How does a helical binder cover a surface where aromatic and aliphatic side chains alternate with amides and charges? The nonpolar patches call for close packing, while any polar group shut away from water needs a new partner. Such is the site on this target, a DUF4919 domain-containing protein from Bacteroidota. All structures and binding outcomes here are computed predictions, and none comes from an assay.

Target sequence: MKNLILFFLLLISLNLFSQNSEDYKTFIEKIKKDSKTDKADKTVYHLFNDFYEQGLQSDQGELSEDISQRIQKLYSDKKAKNLQILTMFLLYQNHITETAAVGKQPDPNFQINLIKDLESELKNTYGSVPIIINIYKAEALNSAGATKESAEIISNSLIQYPNSVPLKVYKYLDTKDEKIKKDLVDNHTNHWMVKQFGIK

Starting minibinder, 79 residues: SEEYRRELEEKLEAAQREGGRLHQEAQREIQKVADEAAANGEDGEEGQLKVFLAQLVAGIKQAMVARRVFSLYFLLNQL

In silico complex, binder last:
Amino acid sequence: MKNLILFFLLLISLNLFSQNSEDYKTFIEKIKKDSKTDKADKTVYHLFNDFYEQGLQSDQGELSEDISQRIQKLYSDKKAKNLQILTMFLLYQNHITETAAVGKQPDPNFQINLIKDLESELKNTYGSVPIIINIYKAEALNSAGATKESAEIISNSLIQYPNSVPLKVYKYLDTKDEKIKKDLVDNHTNHWMVKQFGIK
Amino acid sequence: SEEYRRELEEKLEAAQREGGRLHQEAQREIQKVADEAAANGEDGEEGQLKVFLAQLVAGIKQAMVARRVFSLYFLLNQL
């Protein structure tokens, strides 16, 4: 309640002044301190995978209407667990939304710092990192010019998730591998990324 | 390559228009929630929670259009 208000105000502040490293660190420490951690509660982990399946893997790239309702329920529930993890994810998404709304690109340093903190929290809590975090990390690294490190994440993740369309797309865009192109055209022509990038 | 860049730029502009429309709509909805909370005398935590939840809903509705914009910037910056 008081913590939710503070979280709300800090979220708005970070969106407006996302480059201030001291405010960022203070916010991250606050949400970790105020959140209940429970590795056995997979609710937040499943939301990340649902977001991936609906937003990135599916042909339409659309989130179901219940996603927002499930998130709202979690923030209204005094017993909800692992909210610091969900909050970091939503802050990452919100930074992309707010910069897009004003015709700016996201700040790659903010993206990298936040996605690494989120990755660490996921590893510490659940012992594993969902695929969407690997994808976001690769995107942030590439935006910062760390293209070799980004490509390594994409390649390693594709070994674990060989059917991932977003990973195949990014691998093709990097390497122009004709076998990957044929797979995307033959099997995923209707996927929103294949259409958006004109992979034919 | 120049034709490909132009095609991506056209898609970027279309996504930016849709994103702008959704963002303006979201801001009106958030303001409506804030105004209703104030009119009902819901100051403090209850009203702030309602505004916060409205912002989360708006963020989810915008998330995929914003992802499309970002991915187009991502590729265009490499060409």

Each variant applies mutations to the working design, the best binder so far.

Val57, on the binder's second helix, rests against target Gln72. Would the Val57Thr variant be a stronger or a weaker candidate for binding?

Prediction: Stronger, it seems. Threonine keeps valine's branched shape and adds a hydroxyl that hydrogen-bonds to Gln72. That pairing may explain the gain, although contacts also shift elsewhere. Val57Thr enters the working design.

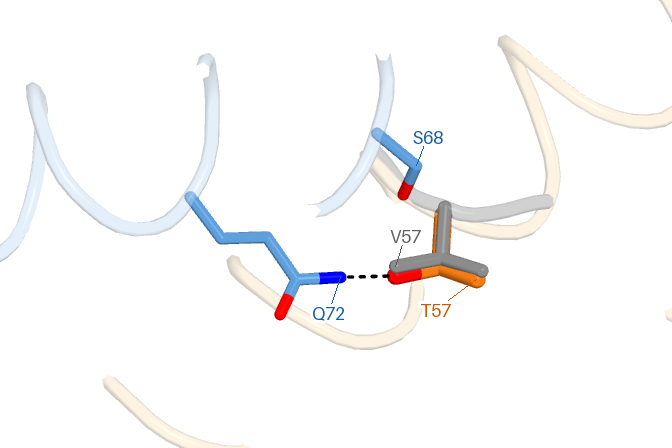
Val57Thr, with the old side chain gray, the new one orange, and target Ser68 and Gln72 blue. These views use one predicted model apiece and draw its polar contacts as dashes; the discussion ignores those that don't recur across predictions.

Binder His23, on the first helix, touches target Ala101. Binder Arg68, on the second, lies against target Trp192 and hydrogen-bonds to the backbone of target Gln60. Would His23Tyr + Arg68Lys strengthen the binder's grip?

Prediction: No, the modelled grip weakens, and neither mutation is kept. Tyr23 still touches Ala101 and Lys68 still meets Trp192, but the backbone bond disappears. Lysine may lack the reach of arginine's guanidinium, though this pair cannot assign blame.

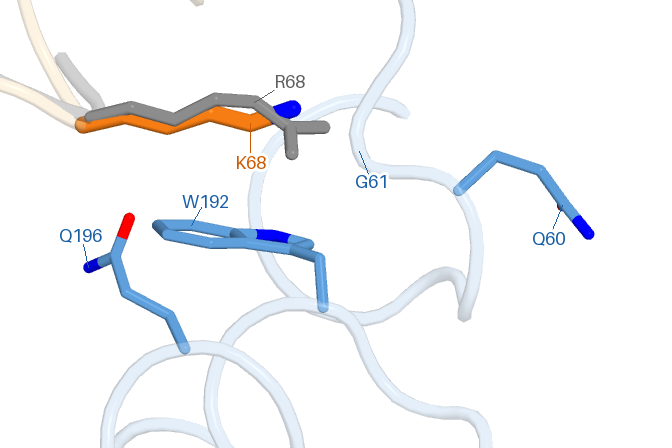
Arg68Lys with target Gln60, Gly61 and Trp192.

Binder Phe70, on the second helix, contacts target Pro106 and Glu139. Should Phe70Ile be considered a downgrade from the working design?

Prediction: No, an upgrade. Ile70 retains both partners and adds target Ile96, suggesting that a compact, branched side chain fits here better than a flat ring. Phe70Ile is carried forward.

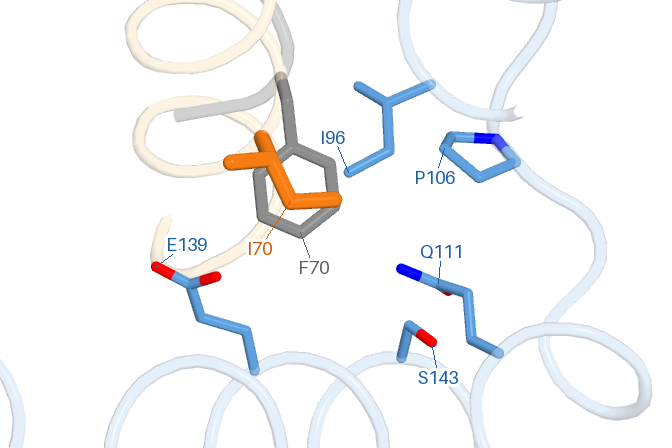
Phe70Ile among target Ile96, Pro106 and Glu139.

Early in the binder's first helix, Tyr4 hydrogen-bonds to the backbone of target Phe197. On the second, Arg67 touches target Leu56, Tyr136 and Trp192 and forms a salt bridge with target Glu139. Is Tyr4Arg + Arg67Tyr a gain-of-binding variant?

Prediction: No, computed binding is about level. Arg4 preserves the backbone bond. Tyr67 gives up the salt bridge and Tyr136 but touches target Gly55 and hydrogen-bonds to target Gln93, perhaps an even exchange. The working design stands.

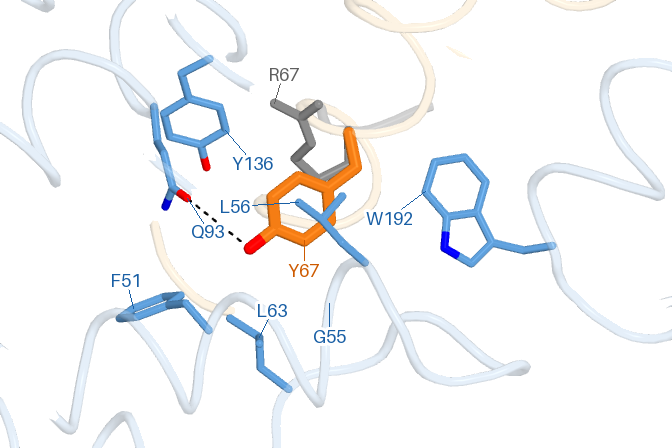
Arg67Tyr with target Gly55, Leu56, Gln93, Tyr136 and Trp192.

Gly19, on the binder's first helix, only grazes target Ala101. Would Gly19Ala make a stronger or a weaker candidate?

Prediction: Neither; it seems equivalent. The added methyl reaches target Ala100, apparently fitting without contributing much. Glycine stays.

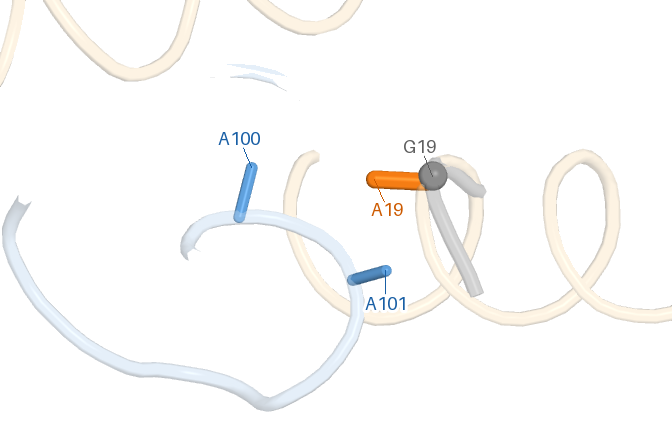
Gly19Ala beside target Ala100 and Ala101.

Binder Thr57 now hydrogen-bonds to target Ser68 and Gln72. Would the reversal Thr57Val tighten the grip?

Prediction: No, expected binding stays roughly where it was. Valine loses these bonds but still leans on Gln72. The hydroxyl's earlier advantage thus looks dependent on context, or uncertain, now that binder Ile70 is present. Threonine remains.

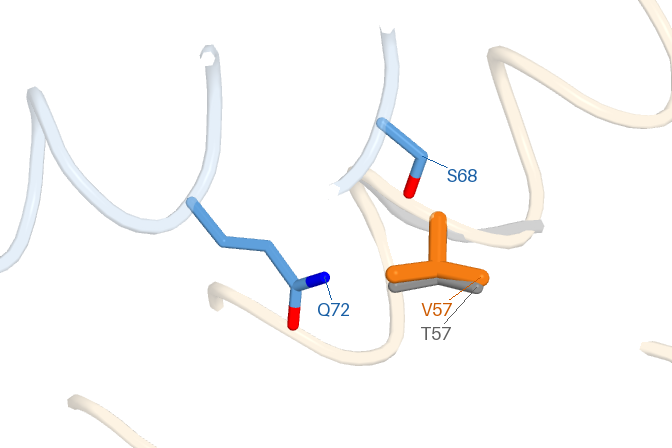
Thr57Val beside target Ser68 and Gln72.

Gln48, on the binder's second helix, lies against target Leu6. Should Gln48Met count as a downgrade?

Prediction: No, essentially a lateral move, and it is not adopted. Methionine is a greasier partner for Leu6 but finds no further contact, which may be why little changes.

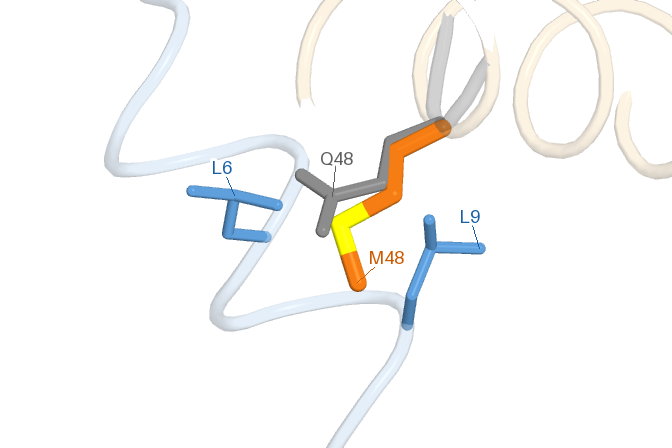
Gln48Met near target Leu6 and Leu9.

Binder Phe52, a turn further along, sits among target Ile5, Phe8, Leu9 and Tyr75. Should Phe52Gly be considered a gain-of-binding variant?

Prediction: No, the predicted effect is neutral. Glycine barely reaches Leu9, and binder Glu45 loses its salt bridge to target Lys2. Binder Leu49, Gln55 and Leu56, however, pick up target Ile5, Leu9 and Phe8 respectively, possibly compensating for the missing ring. Phe52 is retained.

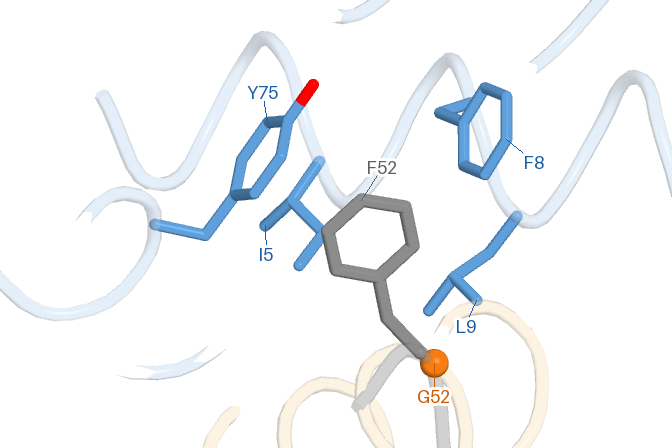
Phe52Gly with target Ile5, Phe8, Leu9 and Tyr75.

Binder His23 rests on target Ala101. Would His23Tyr alone give a stronger or a weaker candidate?

Prediction: Neither, it seems, so histidine stays. Tyrosine makes the same contact. This points to Arg68Lys as the likelier cause of the earlier pair's loss, although the working design has since acquired Ile70.

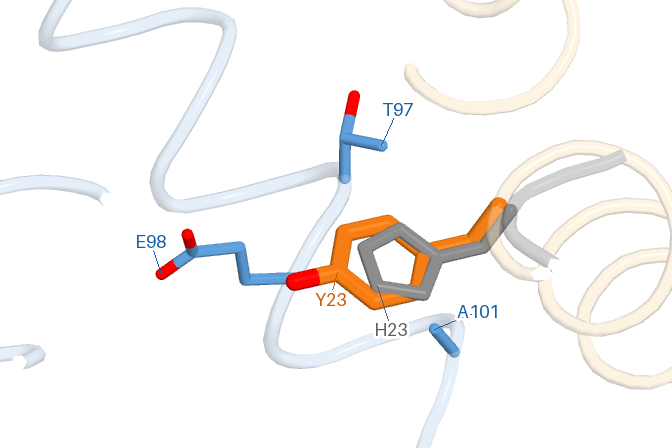
His23Tyr near target Thr97, Glu98 and Ala101.

Late in the binder's second helix, Phe74 contacts target Glu139, Asn142, Ile154 and Tyr170, and its backbone hydrogen-bonds to that asparagine. Would Phe74Tyr strengthen the binder's hold?

Prediction: No, modelled binding hardly moves. Tyr74 and binder Gln78 gain hydrogen bonds to target Asp174, while the Ile154 contact goes. The new bonds may only repay the lost packing and the cost of displacing water. Phe74 stays.

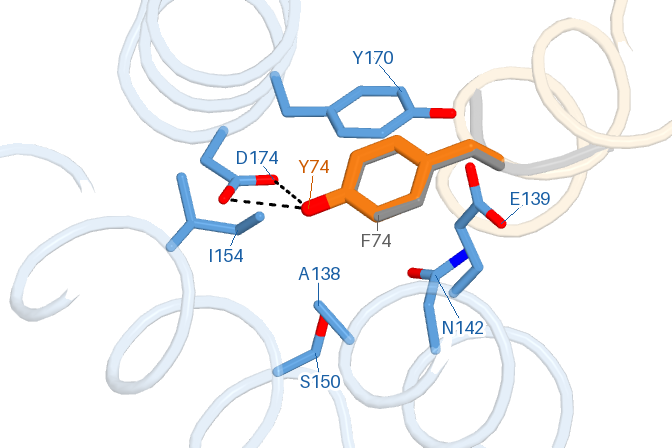
Phe74Tyr among target Glu139, Asn142, Ile154, Tyr170 and Asp174.

Asn77, near the binder's C-terminus, only brushes target Gln105, Asn142 and Ser143. Is Asn77Ile a step down from the working design?

Prediction: No, a step sideways, and it is not kept. Isoleucine settles against Ser143, a small polar partner that probably offers little hydrophobic reward.

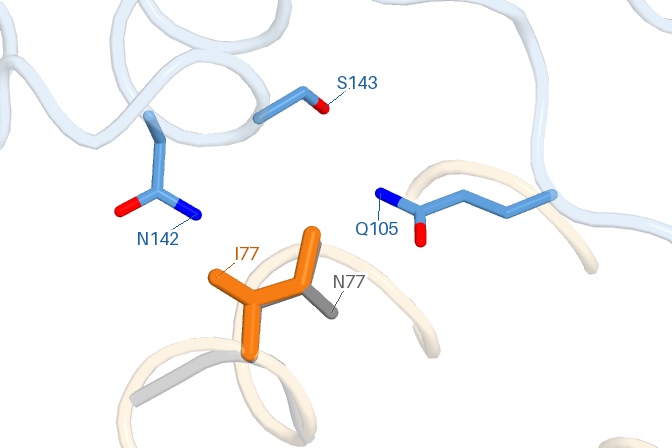
Asn77Ile near target Gln105, Asn142 and Ser143.

Binder Gly19 skims target Ala101, while binder Ile70 nestles against target Ile96, Pro106 and Glu139. Should Gly19Tyr + Ile70Leu be considered a gain-of-binding variant?

Prediction: No, predicted binding falls sharply, and the pair is dropped. Tyr19 contacts target Thr97, Ala100 and Ala101 and bonds to the Thr97 backbone, while Leu70 loses Pro106. The ring may crowd the interface despite its added contacts, or leucine's different branching may fit poorly; the effects cannot be separated.

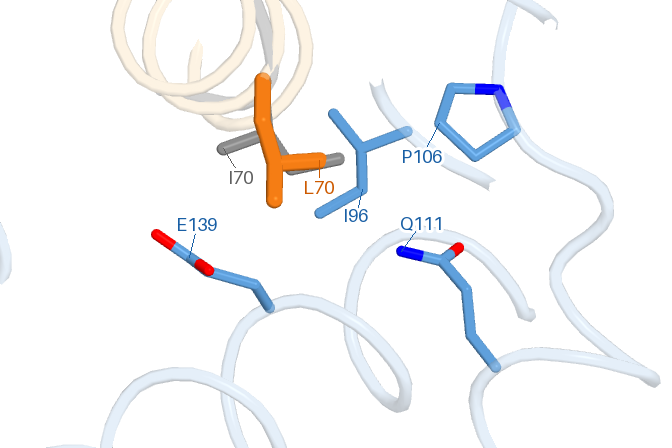
Ile70Leu among target Ile96, Pro106 and Glu139.

Tyr73, on the binder's second helix, lies against target Gln105 and Pro106 and hydrogen-bonds to the Gln105 backbone. Binder Gly19 scarcely meets target Ala101. Would Gly19Trp + Tyr73Phe be a stronger or a weaker candidate?

Prediction: Far weaker, it seems, so neither mutation is kept. Trp19 covers target Thr97, Ala100 and Ala101, while binder Gln62 and Val69 lose Thr97 and Ala100 respectively. Phe73 loses the hydrogen bond and Pro106. Another large drop with a bulky ring at binder position 19 suggests crowding, but neither variant isolates it.

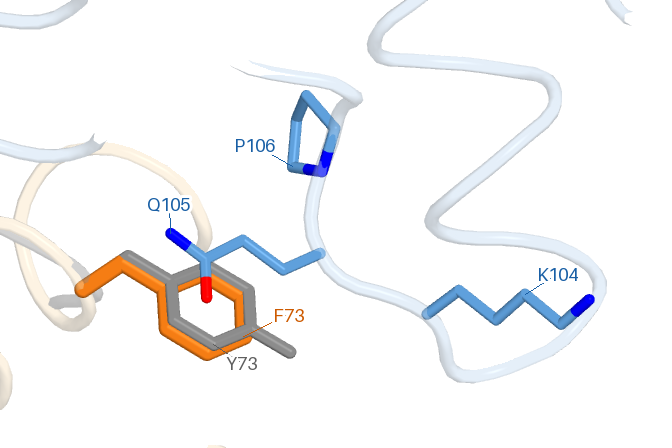
Tyr73Phe beside target Lys104, Gln105 and Pro106.

Binder Leu72 touches target Gln196, and its neighbor Tyr73 engages the target loop at Gln105 and Pro106. Would Leu72Phe + Tyr73Glu strengthen the grip?

Prediction: No, the computed grip weakens, leaving the working design unchanged. Phe72 adds target Phe197, and binder Asn77 gains hydrogen bonds to target Asn142, but Glu73 all but leaves the loop. Losing tyrosine's ring and hydrogen bond is a plausible cause, though Phe72 may contribute.

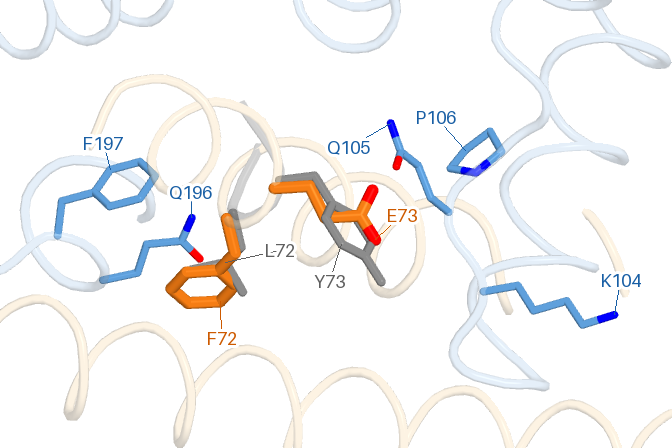
Leu72Phe + Tyr73Glu with target Gln105, Pro106, Gln196 and Phe197.

Midway along the binder's second helix, Leu56 touches target Tyr75 and Leu90, while Gly59 has no lasting target contact. Should Leu56Val + Gly59Ile be considered a downgrade?

Prediction: No, an upgrade, and both mutations are kept. Val56 shifts to target Ile71 and Gln72, Ile59 lies against target Gln93 and Asn94, and binder Gln55 gains a hydrogen bond to that asparagine. Isoleucine plausibly fills empty space, and replacing glycine may steady the helix, but the credit belongs to the pair.

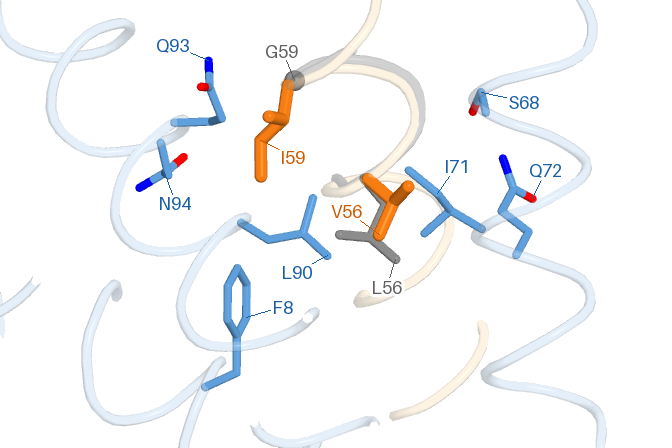
Leu56Val + Gly59Ile with target Ile71, Gln72, Leu90, Gln93 and Asn94.

The best design overall carries Leu56Val + Val57Thr + Gly59Ile + Phe70Ile. It ranks far above the start, and its interface is predicted with confidence.

Final sequence: SEEYRRELEEKLEAAQREGGRLHQEAQREIQKVADEAAANGEDGEEGQLKVFLAQVTAIIKQAMVARRVISLYFLLNQL

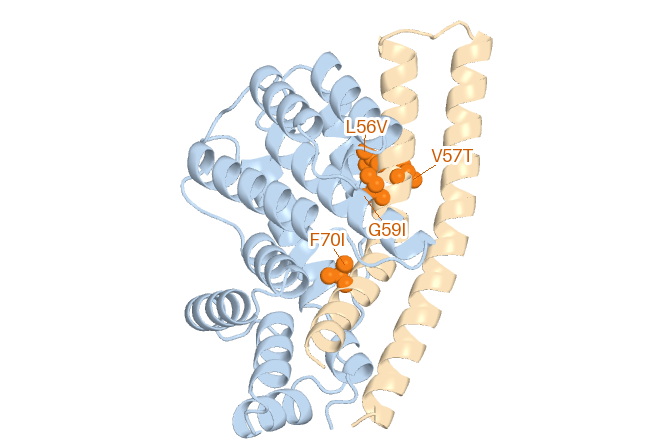
The final complex, with the target pale blue, the binder pale orange and side chains that differ from the start as orange spheres.

The predictions favor a binder whose second helix carries most of the interface. They prefer branched aliphatic side chains there: Ile70 against target Ile96 and Pro106, and Val56 together with Ile59 against target Ile71, Gln72, Gln93 and Asn94. Binder Ile60, Met64, Phe74 and Leu75 supply further packing. Polar groups appear useful where they reach target backbone, as binder Arg68 and Tyr73 do, although that evidence comes from paired mutations. Binder Thr57 suits target Gln72, with a less consistent benefit.

The changes to avoid, each seen only within a pair, are a large aromatic at binder position 19, lysine at 68, leucine at 70, and replacement of Tyr73, with phenylalanine at 72 also in doubt. Extra hydrophobicity at binder positions 48 or 77, or a hydroxyl at 74, brings no predicted gain. Side chains shaped to the available space seem to matter more than simply adding contacts.